# Side-chain preferences of a nanobody against a PAS domain-containing protein

The target was a PAS domain-containing protein from Ochrophyta, possibly a single domain of it: MQTLQSAQRSFCITDPSLKDNPIVYASASFLSTTGYPLDEVIGKNCRFLQGPGTFPGTVAELAKGIAEGTDTTVTILNYKKDGTPFWNQLFVASLRDINKRVVNYVGVQIPVAGPLPKPGDEPVPFPAKEAKDAPKADGS

The starting nanobody, numbered sequentially rather than by an antibody scheme, was: QLQLVESGGGLVQAGGSLRLSCTASGSYDLMGWFRQGPGKEREFVAYIIASTGSTYYADSVKGRFTISRDNAKNTLYLQMNSLKSEDTAVYYCAALGKTPDEPFVWGKGTRVTVSS

Backbone model:
Amino acid sequence: MQTLQSAQRSFCITDPSLKDNPIVYASASFLSTTGYPLDEVIGKNCRFLQGPGTFPGTVAELAKGIAEGTDTTVTILNYKKDGTPFWNQLFVASLRDINKRVVNYVGVQIPVAGPLPKPGDEPVPFPAKEAKDAPKADGS
Amino acid sequence: QLQLVESGGGLVQAGGSLRLSCTASGSYDLMGWFRQGPGKEREFVAYIIASTGSTYYADSVKGRFTISRDNAKNTLYLQMNSLKSEDTAVYYCAALGKTPDEPFVWGKGTRVTVSS
């Protein structure tokens, strides 16, 4: 019997009490978005989604937020199992017990549109949006 | 429009039980309970993954609390048994938010007071 998947978000849950903070749960949407089967995801740190075009500065920003215990949002270049790059708007939140220790991290993934690298391109960060939004009623 | 509405809080003697409810206006995959005791930071209590039924509990409540969900009613429950004074807190329902900047949508909370 298959579970109903219509409302499921792309997320994973990690366990920092285990070596290298591995994934202990991955949603069905996570697996379909990344193209990995569950048995290739459980037990790995989420960095396995990074690849040659992933900008090191963004990785450092993410690592800093996790180390400081602050909820962190980055847009990071990730790679599906078939090697297809995609921009992942990643949010990482900590679940803390009464002793303020992190029992789990929840990583939420939202694929977003953006320029994709060609093989061999230098890593670049996700481009900043232009200053003006899509159409406003410009009474300004 | 309220997305999550908690109920069922109140005053209870130590060793007693309460059942908290949280009615969601929409469908959420990851839902959970958090609590904030007097002078403390908000702490995780339990979560449930609606699609699989998988649950996880903080060590402080494991064996005493049961999280469950009625998918037809979009309602999350927390059955709290063998209550202790340290369980006194405002209990918040949360669900996975729609944007990376807000990982959980939060209810207003319901107060639980456990008297010794």

All structures and effects on binding were computed, and none was measured.

## The CDR1 edge and the surrounding binding face

With p.Asp29Ile, the binder was predicted to rank far below its parent, the starting design. Binder Asp29, in CDR1, had rested against Gln8 in a target loop, whereas the variant could not be placed reliably. A branched hydrocarbon may have suited this polar edge poorly.

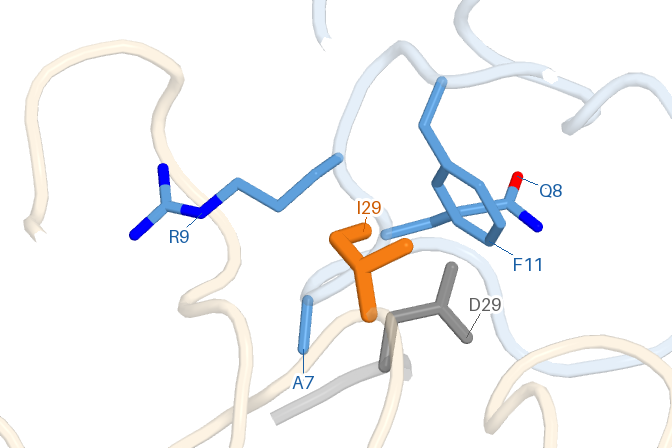
The p.Asp29Ile mutation is overlaid on the parent's pose, with the old side chain gray, the new one orange, and target Ala7, Gln8, Arg9 and Phe11 blue. Each close-up shows one of several predicted models, with close polar atoms joined by dashes; some don't hold up in repeat predictions, and the text doesn't count them.

The predicted affinity conferred by p.Asp101Ile roughly equalled that of the parent, which was retained. Neither residue at this CDR3 position made a lasting target contact, which probably explained the tolerance. Elsewhere, binder Glu41 lost its packing against target Lys100 at no evident cost.

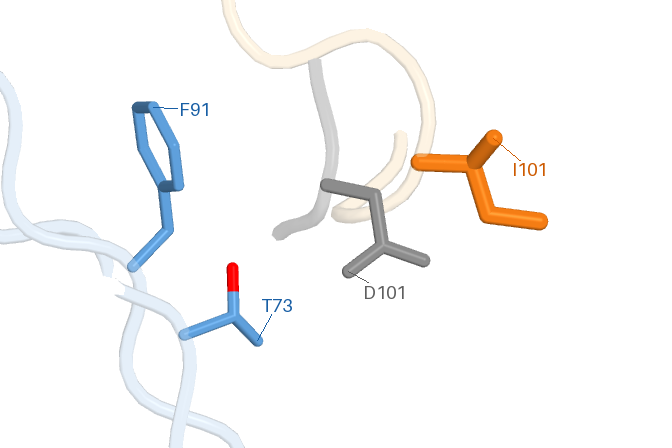
The p.Asp101Ile mutation is shown with target Thr73 and Phe91.

In the modelled complex, p.Ser27Tyr + p.Tyr47Asn was a strongly affinity-reducing change. Binder Ser27 had only grazed target Ala7, while Tyr47, bordering CDR2, had lain against Ile13 and Leu95 on the target's strands. No dependable pose emerged. Loss of aromatic cover over those hydrophobic residues was a plausible cause, but the mutations were not separated.

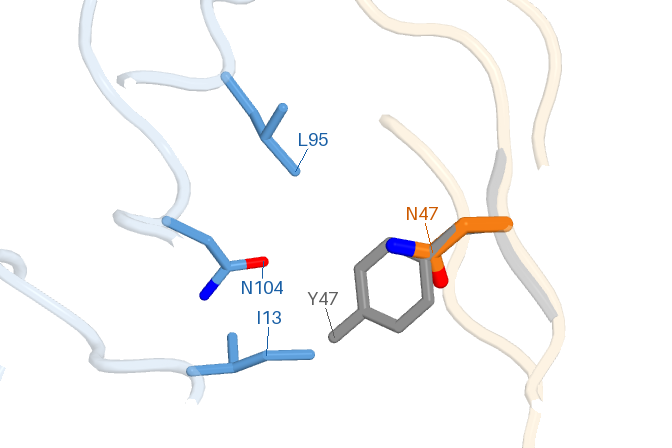
The p.Tyr47Asn mutation is overlaid on the parent's pose beside target Ile13, Leu95 and Asn104.

Once p.Asp29Leu was made, the computed interaction was severely undermined. The parent's contact with target Gln8 gave way to an uncertain placement of the whole binder. Leucine branches farther from the backbone than isoleucine, so moving the branch did not appear to make a hydrocarbon acceptable here.

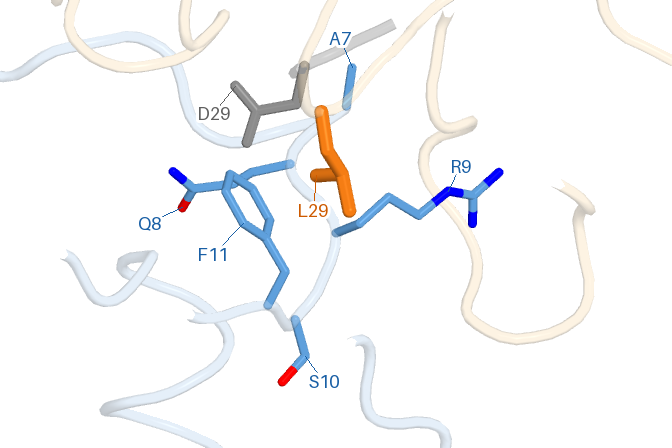
The p.Asp29Leu mutation is overlaid on the parent's pose beside target Ala7 through Phe11.

For p.Asp29Glu + p.Lys98Ala, binding was predicted to improve, and this variant became the parent. Where binder Asp29 had met target Gln8, Glu29 reached target Phe11 and Tyr25 and hydrogen-bonded to the latter. Binder residue 98 only brushed target Arg9, as either lysine or alanine. Elsewhere, binder Ser51 lost its hydrogen bond to target Gln8, binder Glu41 and Pro100 lost packing against target Lys100 and Gln89, and binder Asp59 approached the like charge of target Asp97. Glutamate's longer reach may have outweighed these costs, although removing a positive charge near target Arg9 could also have contributed.

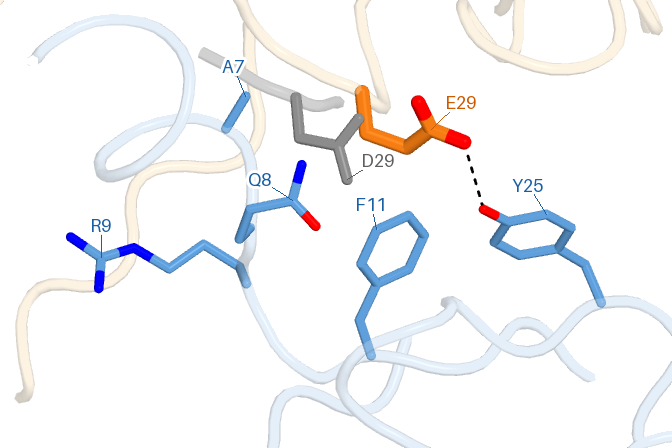
The p.Asp29Glu mutation is shown with target Gln8, Arg9, Phe11 and Tyr25.

## The surface around target Phe11

With p.Thr52Met + p.Leu96Gln, the binder was expected to rank far below its new parent. Binder Thr52, in CDR2, had scarcely reached target Tyr25, whereas Leu96, in CDR3, had sat against target Phe11 and Val108. The variant lacked a credible pose, and this comparison alone could not apportion the loss.

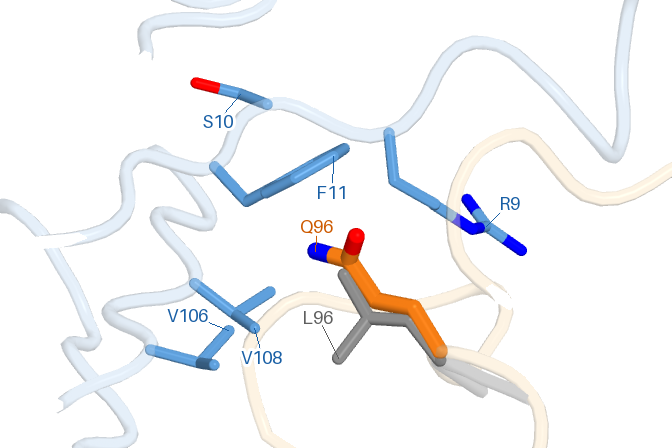
The p.Leu96Gln mutation is overlaid on the parent's pose near target Phe11, Val106 and Val108.

The computed affinity conferred by p.Leu30Thr trailed the parent's by a wide margin. Binder Leu30 had bridged target Phe11 and Val106, but with threonine the binding geometry became uncertain. A shorter, partly polar side chain presumably filled this hydrophobic space less well.

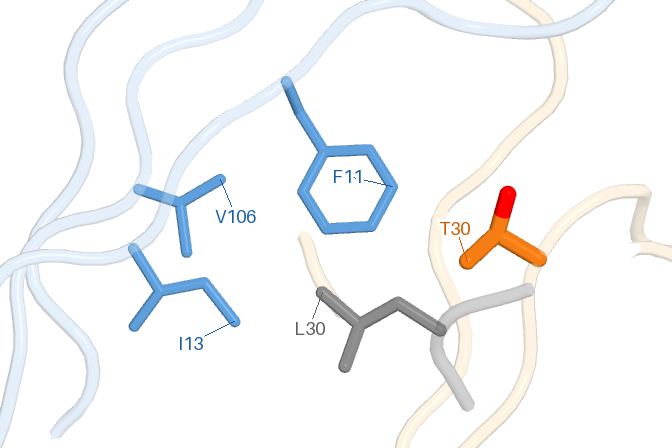
The p.Leu30Thr mutation is shown with target Phe11, Ile13 and Val106.

On its own, p.Leu96Gln was predicted to be a sharply affinity-reducing change. No reliable complex replaced the one in which leucine had met target Phe11 and Val108. This mutation was thus sufficient for a large loss without p.Thr52Met, probably because burying an amide against nonpolar side chains sacrifices its hydrogen bonds to water.

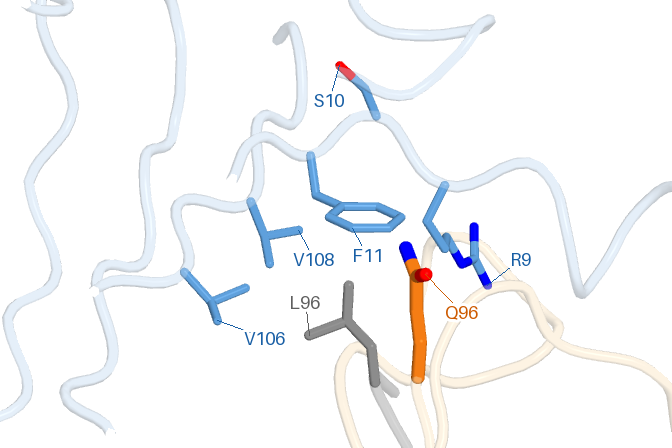
The single p.Leu96Gln mutation is overlaid on the parent's pose near target Arg9, Phe11 and Val108.

## Around target Arg9 and Tyr25

When p.Glu29Ser + p.Thr99Ser was applied, binding was expected to persist about unchanged, and the parent was kept. Binder Ser29 lay against target Arg9, giving up glutamate's contacts with target Phe11 and Tyr25. Binder Ser99 formed a backbone hydrogen bond to the same arginine, where threonine had made no stable contact. The pose shifted: binder Glu102 also gained a backbone bond to target Arg9, and binder Ile49 reached target Ile13, while binder Phe104 left target Ala93 and binder Asp59 moved from target Asp97. These gains and losses apparently balanced.

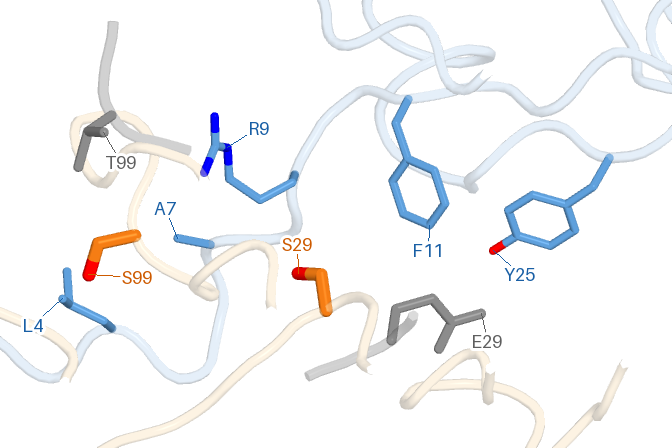
The p.Glu29Ser + p.Thr99Ser mutations are shown with target Arg9, Phe11 and Tyr25.

For p.Tyr47His + p.Ile49Tyr, predicted binding deteriorated greatly. Binder Tyr47 had contacted target Ile13, Leu95 and Asn104, hydrogen-bonding to the last, and binder Ile49 had leaned on target Tyr25. The variant could not be positioned with confidence. Histidine's shorter reach, tyrosine's greater bulk or both may have been responsible.

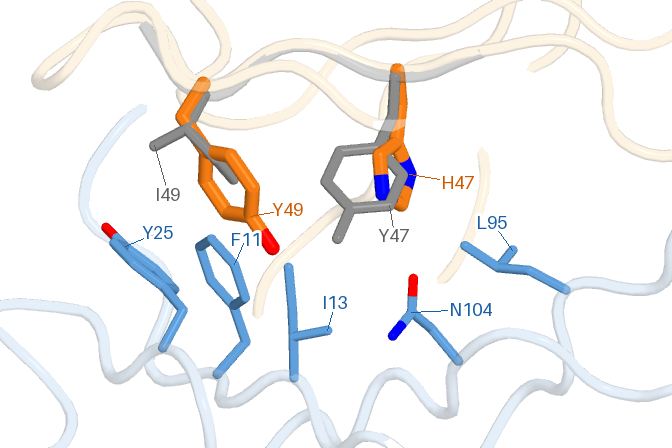
The p.Tyr47His + p.Ile49Tyr mutations are overlaid on the parent's pose near target Ile13, Tyr25, Leu95 and Asn104.

Once p.Pro100Gly was made, the modelled interaction was strengthened, and the mutation was carried forward. Binder Pro100 had lightly touched target Gln89, and glycine made similarly faint contact with target Arg9 and Ile110. The gains lay elsewhere in CDR3: Thr99 formed a backbone hydrogen bond to target Arg9, and binder Pro103 and Phe104 settled against target Val108 and Val106, respectively. Removing the proline ring may have freed the loop to fit more closely.

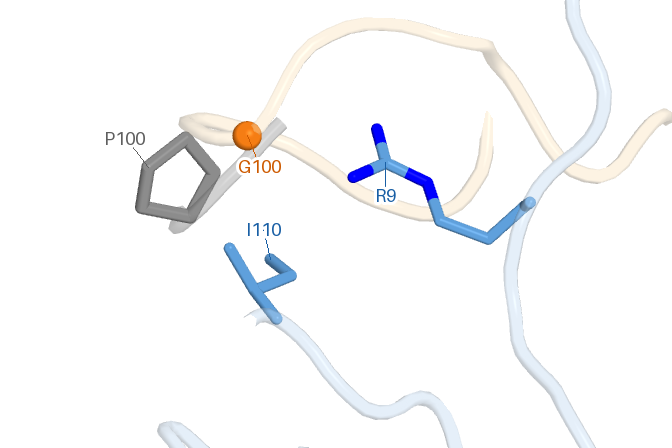
The p.Pro100Gly mutation is shown near target Arg9 and Ile110, with the earlier binder overlaid on the new pose.

## CDR1 and CDR2 against the strands and their edge

With p.Leu30Tyr, the binder was predicted to rank far below the parent. Tyrosine still met target Phe11 but exchanged target Val106 for Ile13, and the pose moved. Binder Glu41 lost its salt bridge to target Lys100, and binder Leu96 and Phe104 lost packing against target Arg9 and Val106. The larger ring seemed to fit only by displacing other parts of the interface.

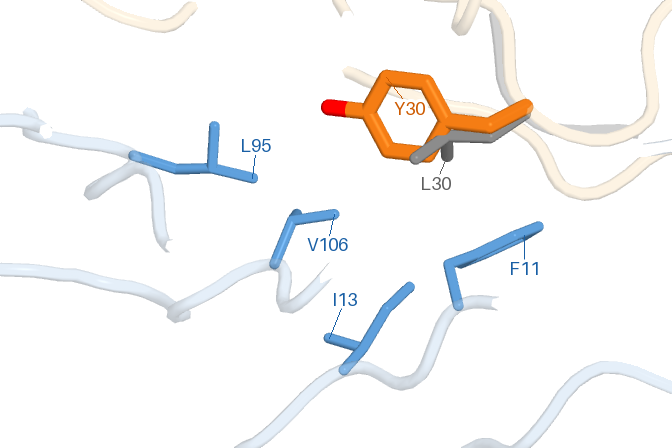
The p.Leu30Tyr mutation is shown with target Phe11, Ile13, Leu95 and Val106.

The modelled affinity conferred by p.Leu30Asp fell far short of the parent's. A carboxylate replaced the hydrocarbon facing target Phe11 and Val106, and no trustworthy pose resulted. Burying a charge is costly, and together with threonine and tyrosine, aspartate suggested that this site required both leucine's size and its nonpolar character.

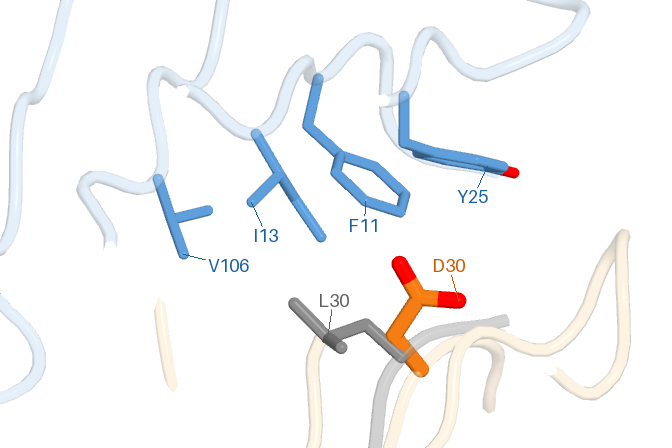
The p.Leu30Asp mutation is overlaid on the parent's pose near target Phe11, Ile13 and Val106.

In the computed complex, p.Glu29Thr was a strongly affinity-reducing change. Binder Glu29 had contacted target Gln8, Phe11 and Tyr25, with a hydrogen bond to Tyr25, whereas the variant's placement was unresolved. Shortening alone was an unlikely explanation, since serine had been tolerated alongside p.Thr99Ser in an earlier parent. Like isoleucine and leucine, threonine carries a methyl-bearing branch, which may have fitted poorly here.

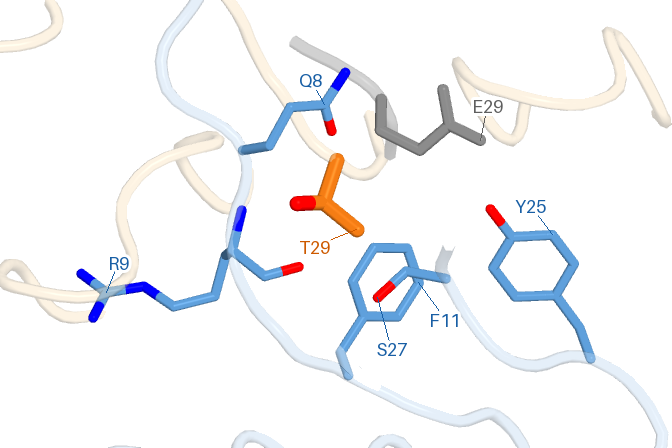
The p.Glu29Thr mutation is overlaid on the parent's pose near target Gln8, Arg9, Phe11 and Tyr25.

Once p.Ser27Leu was made, the predicted interaction was essentially preserved, and the parent was retained. Binder Ser27 had skimmed target Leu4, and leucine only skimmed target Thr3 and Gln8. The position was probably too peripheral for added hydrophobic surface to help.

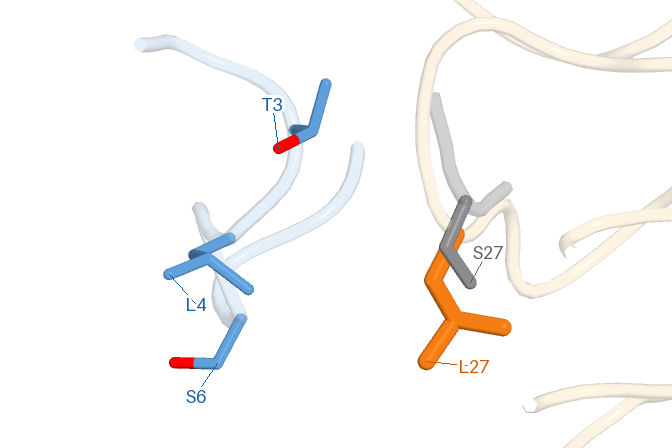
The p.Ser27Leu mutation is shown with target Thr3, Leu4 and Ser6.

For p.Ile49Tyr alone, binding was predicted to deteriorate severely. Isoleucine had rested on target Tyr25, whereas tyrosine yielded no convincing arrangement, even with binder Tyr47 intact. The space beside the target's ring apparently accommodated a compact aliphatic group better than a long aromatic one.

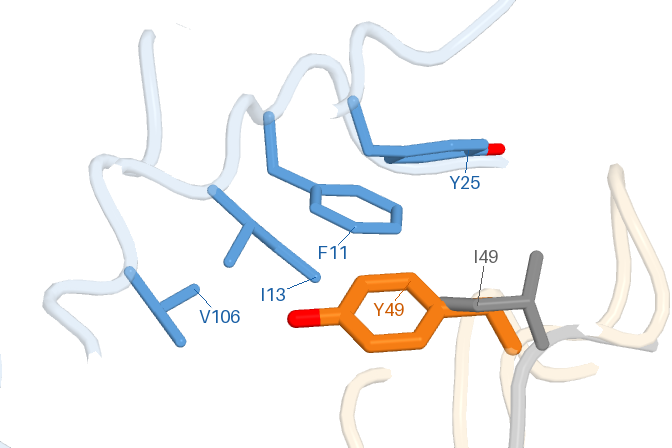
The p.Ile49Tyr mutation is overlaid on the parent's pose near target Phe11, Ile13 and Tyr25.

## The CDR3 backbone beside target Arg9

When p.Gly97Pro was applied, binding was expected to strengthen, and the variant replaced the parent. Binder residue 97 kept its backbone hydrogen bond to target Arg9. Binder Glu29 gave up its packing and hydrogen bond with target Tyr25 to lie against Arg9 and bond to its backbone. Binder Glu41 gained a salt bridge with target Arg96, while binder Leu30 lost contact with target Phe11. Proline may have held CDR3 in a suitable shape, though its own unchanged contact did not explain the gain.

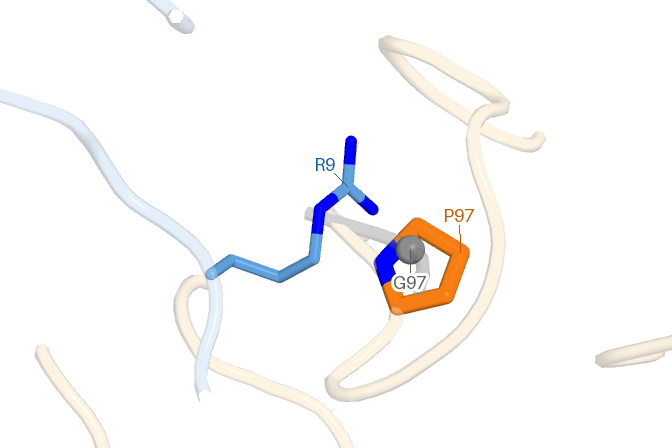
The p.Gly97Pro mutation is shown with target Arg9.

## The interface as a whole

The highest-ranked design carried p.Asp29Glu + p.Gly97Pro + p.Lys98Ala + p.Pro100Gly. It was predicted to bind far better than the starting design, and its interface was modelled with moderate confidence.

Its sequence was: QLQLVESGGGLVQAGGSLRLSCTASGSYELMGWFRQGPGKEREFVAYIIASTGSTYYADSVKGRFTISRDNAKNTLYLQMNSLKSEDTAVYYCAALPATGDEPFVWGKGTRVTVSS

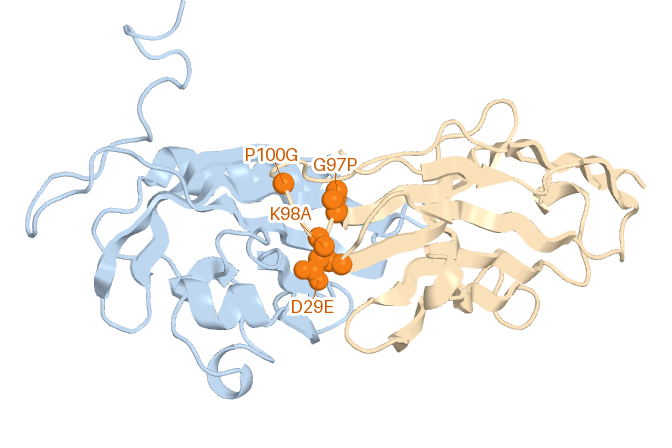
The final complex is shown with the target pale blue, the binder pale orange and the side chains that differ from the start as orange spheres.

The predictions favored closely fitting aliphatic side chains over the target's strands: binder Leu30 on target Val106, binder Leu96 on target Phe11 and Val108, and binder Ile49 on target Ile13 and Tyr25. They also supported keeping binder Tyr47, which covered target Ile13 and Leu95 and hydrogen-bonded to Asn104, although it was only mutated in pairs. Binder Phe34 and Phe44 met target Leu95, binder Pro103 and Phe104 met target Phe91, and binder Glu41 and Asp59 formed salt bridges with basic target residues, but none of these was varied.

Around target Arg9, the predictions favored glutamate at binder position 29, introduced with Ala98, and a CDR3 offering backbone hydrogen bonds, with proline at 97 and glycine at 100. Hydrophobic replacements at binder positions 27 and 101 brought no predicted benefit. The predictions argued most strongly against polar or charged replacements at 30, a polar amide at 96, bulky tyrosine at 30 or 49, and methyl-bearing branched side chains at 29.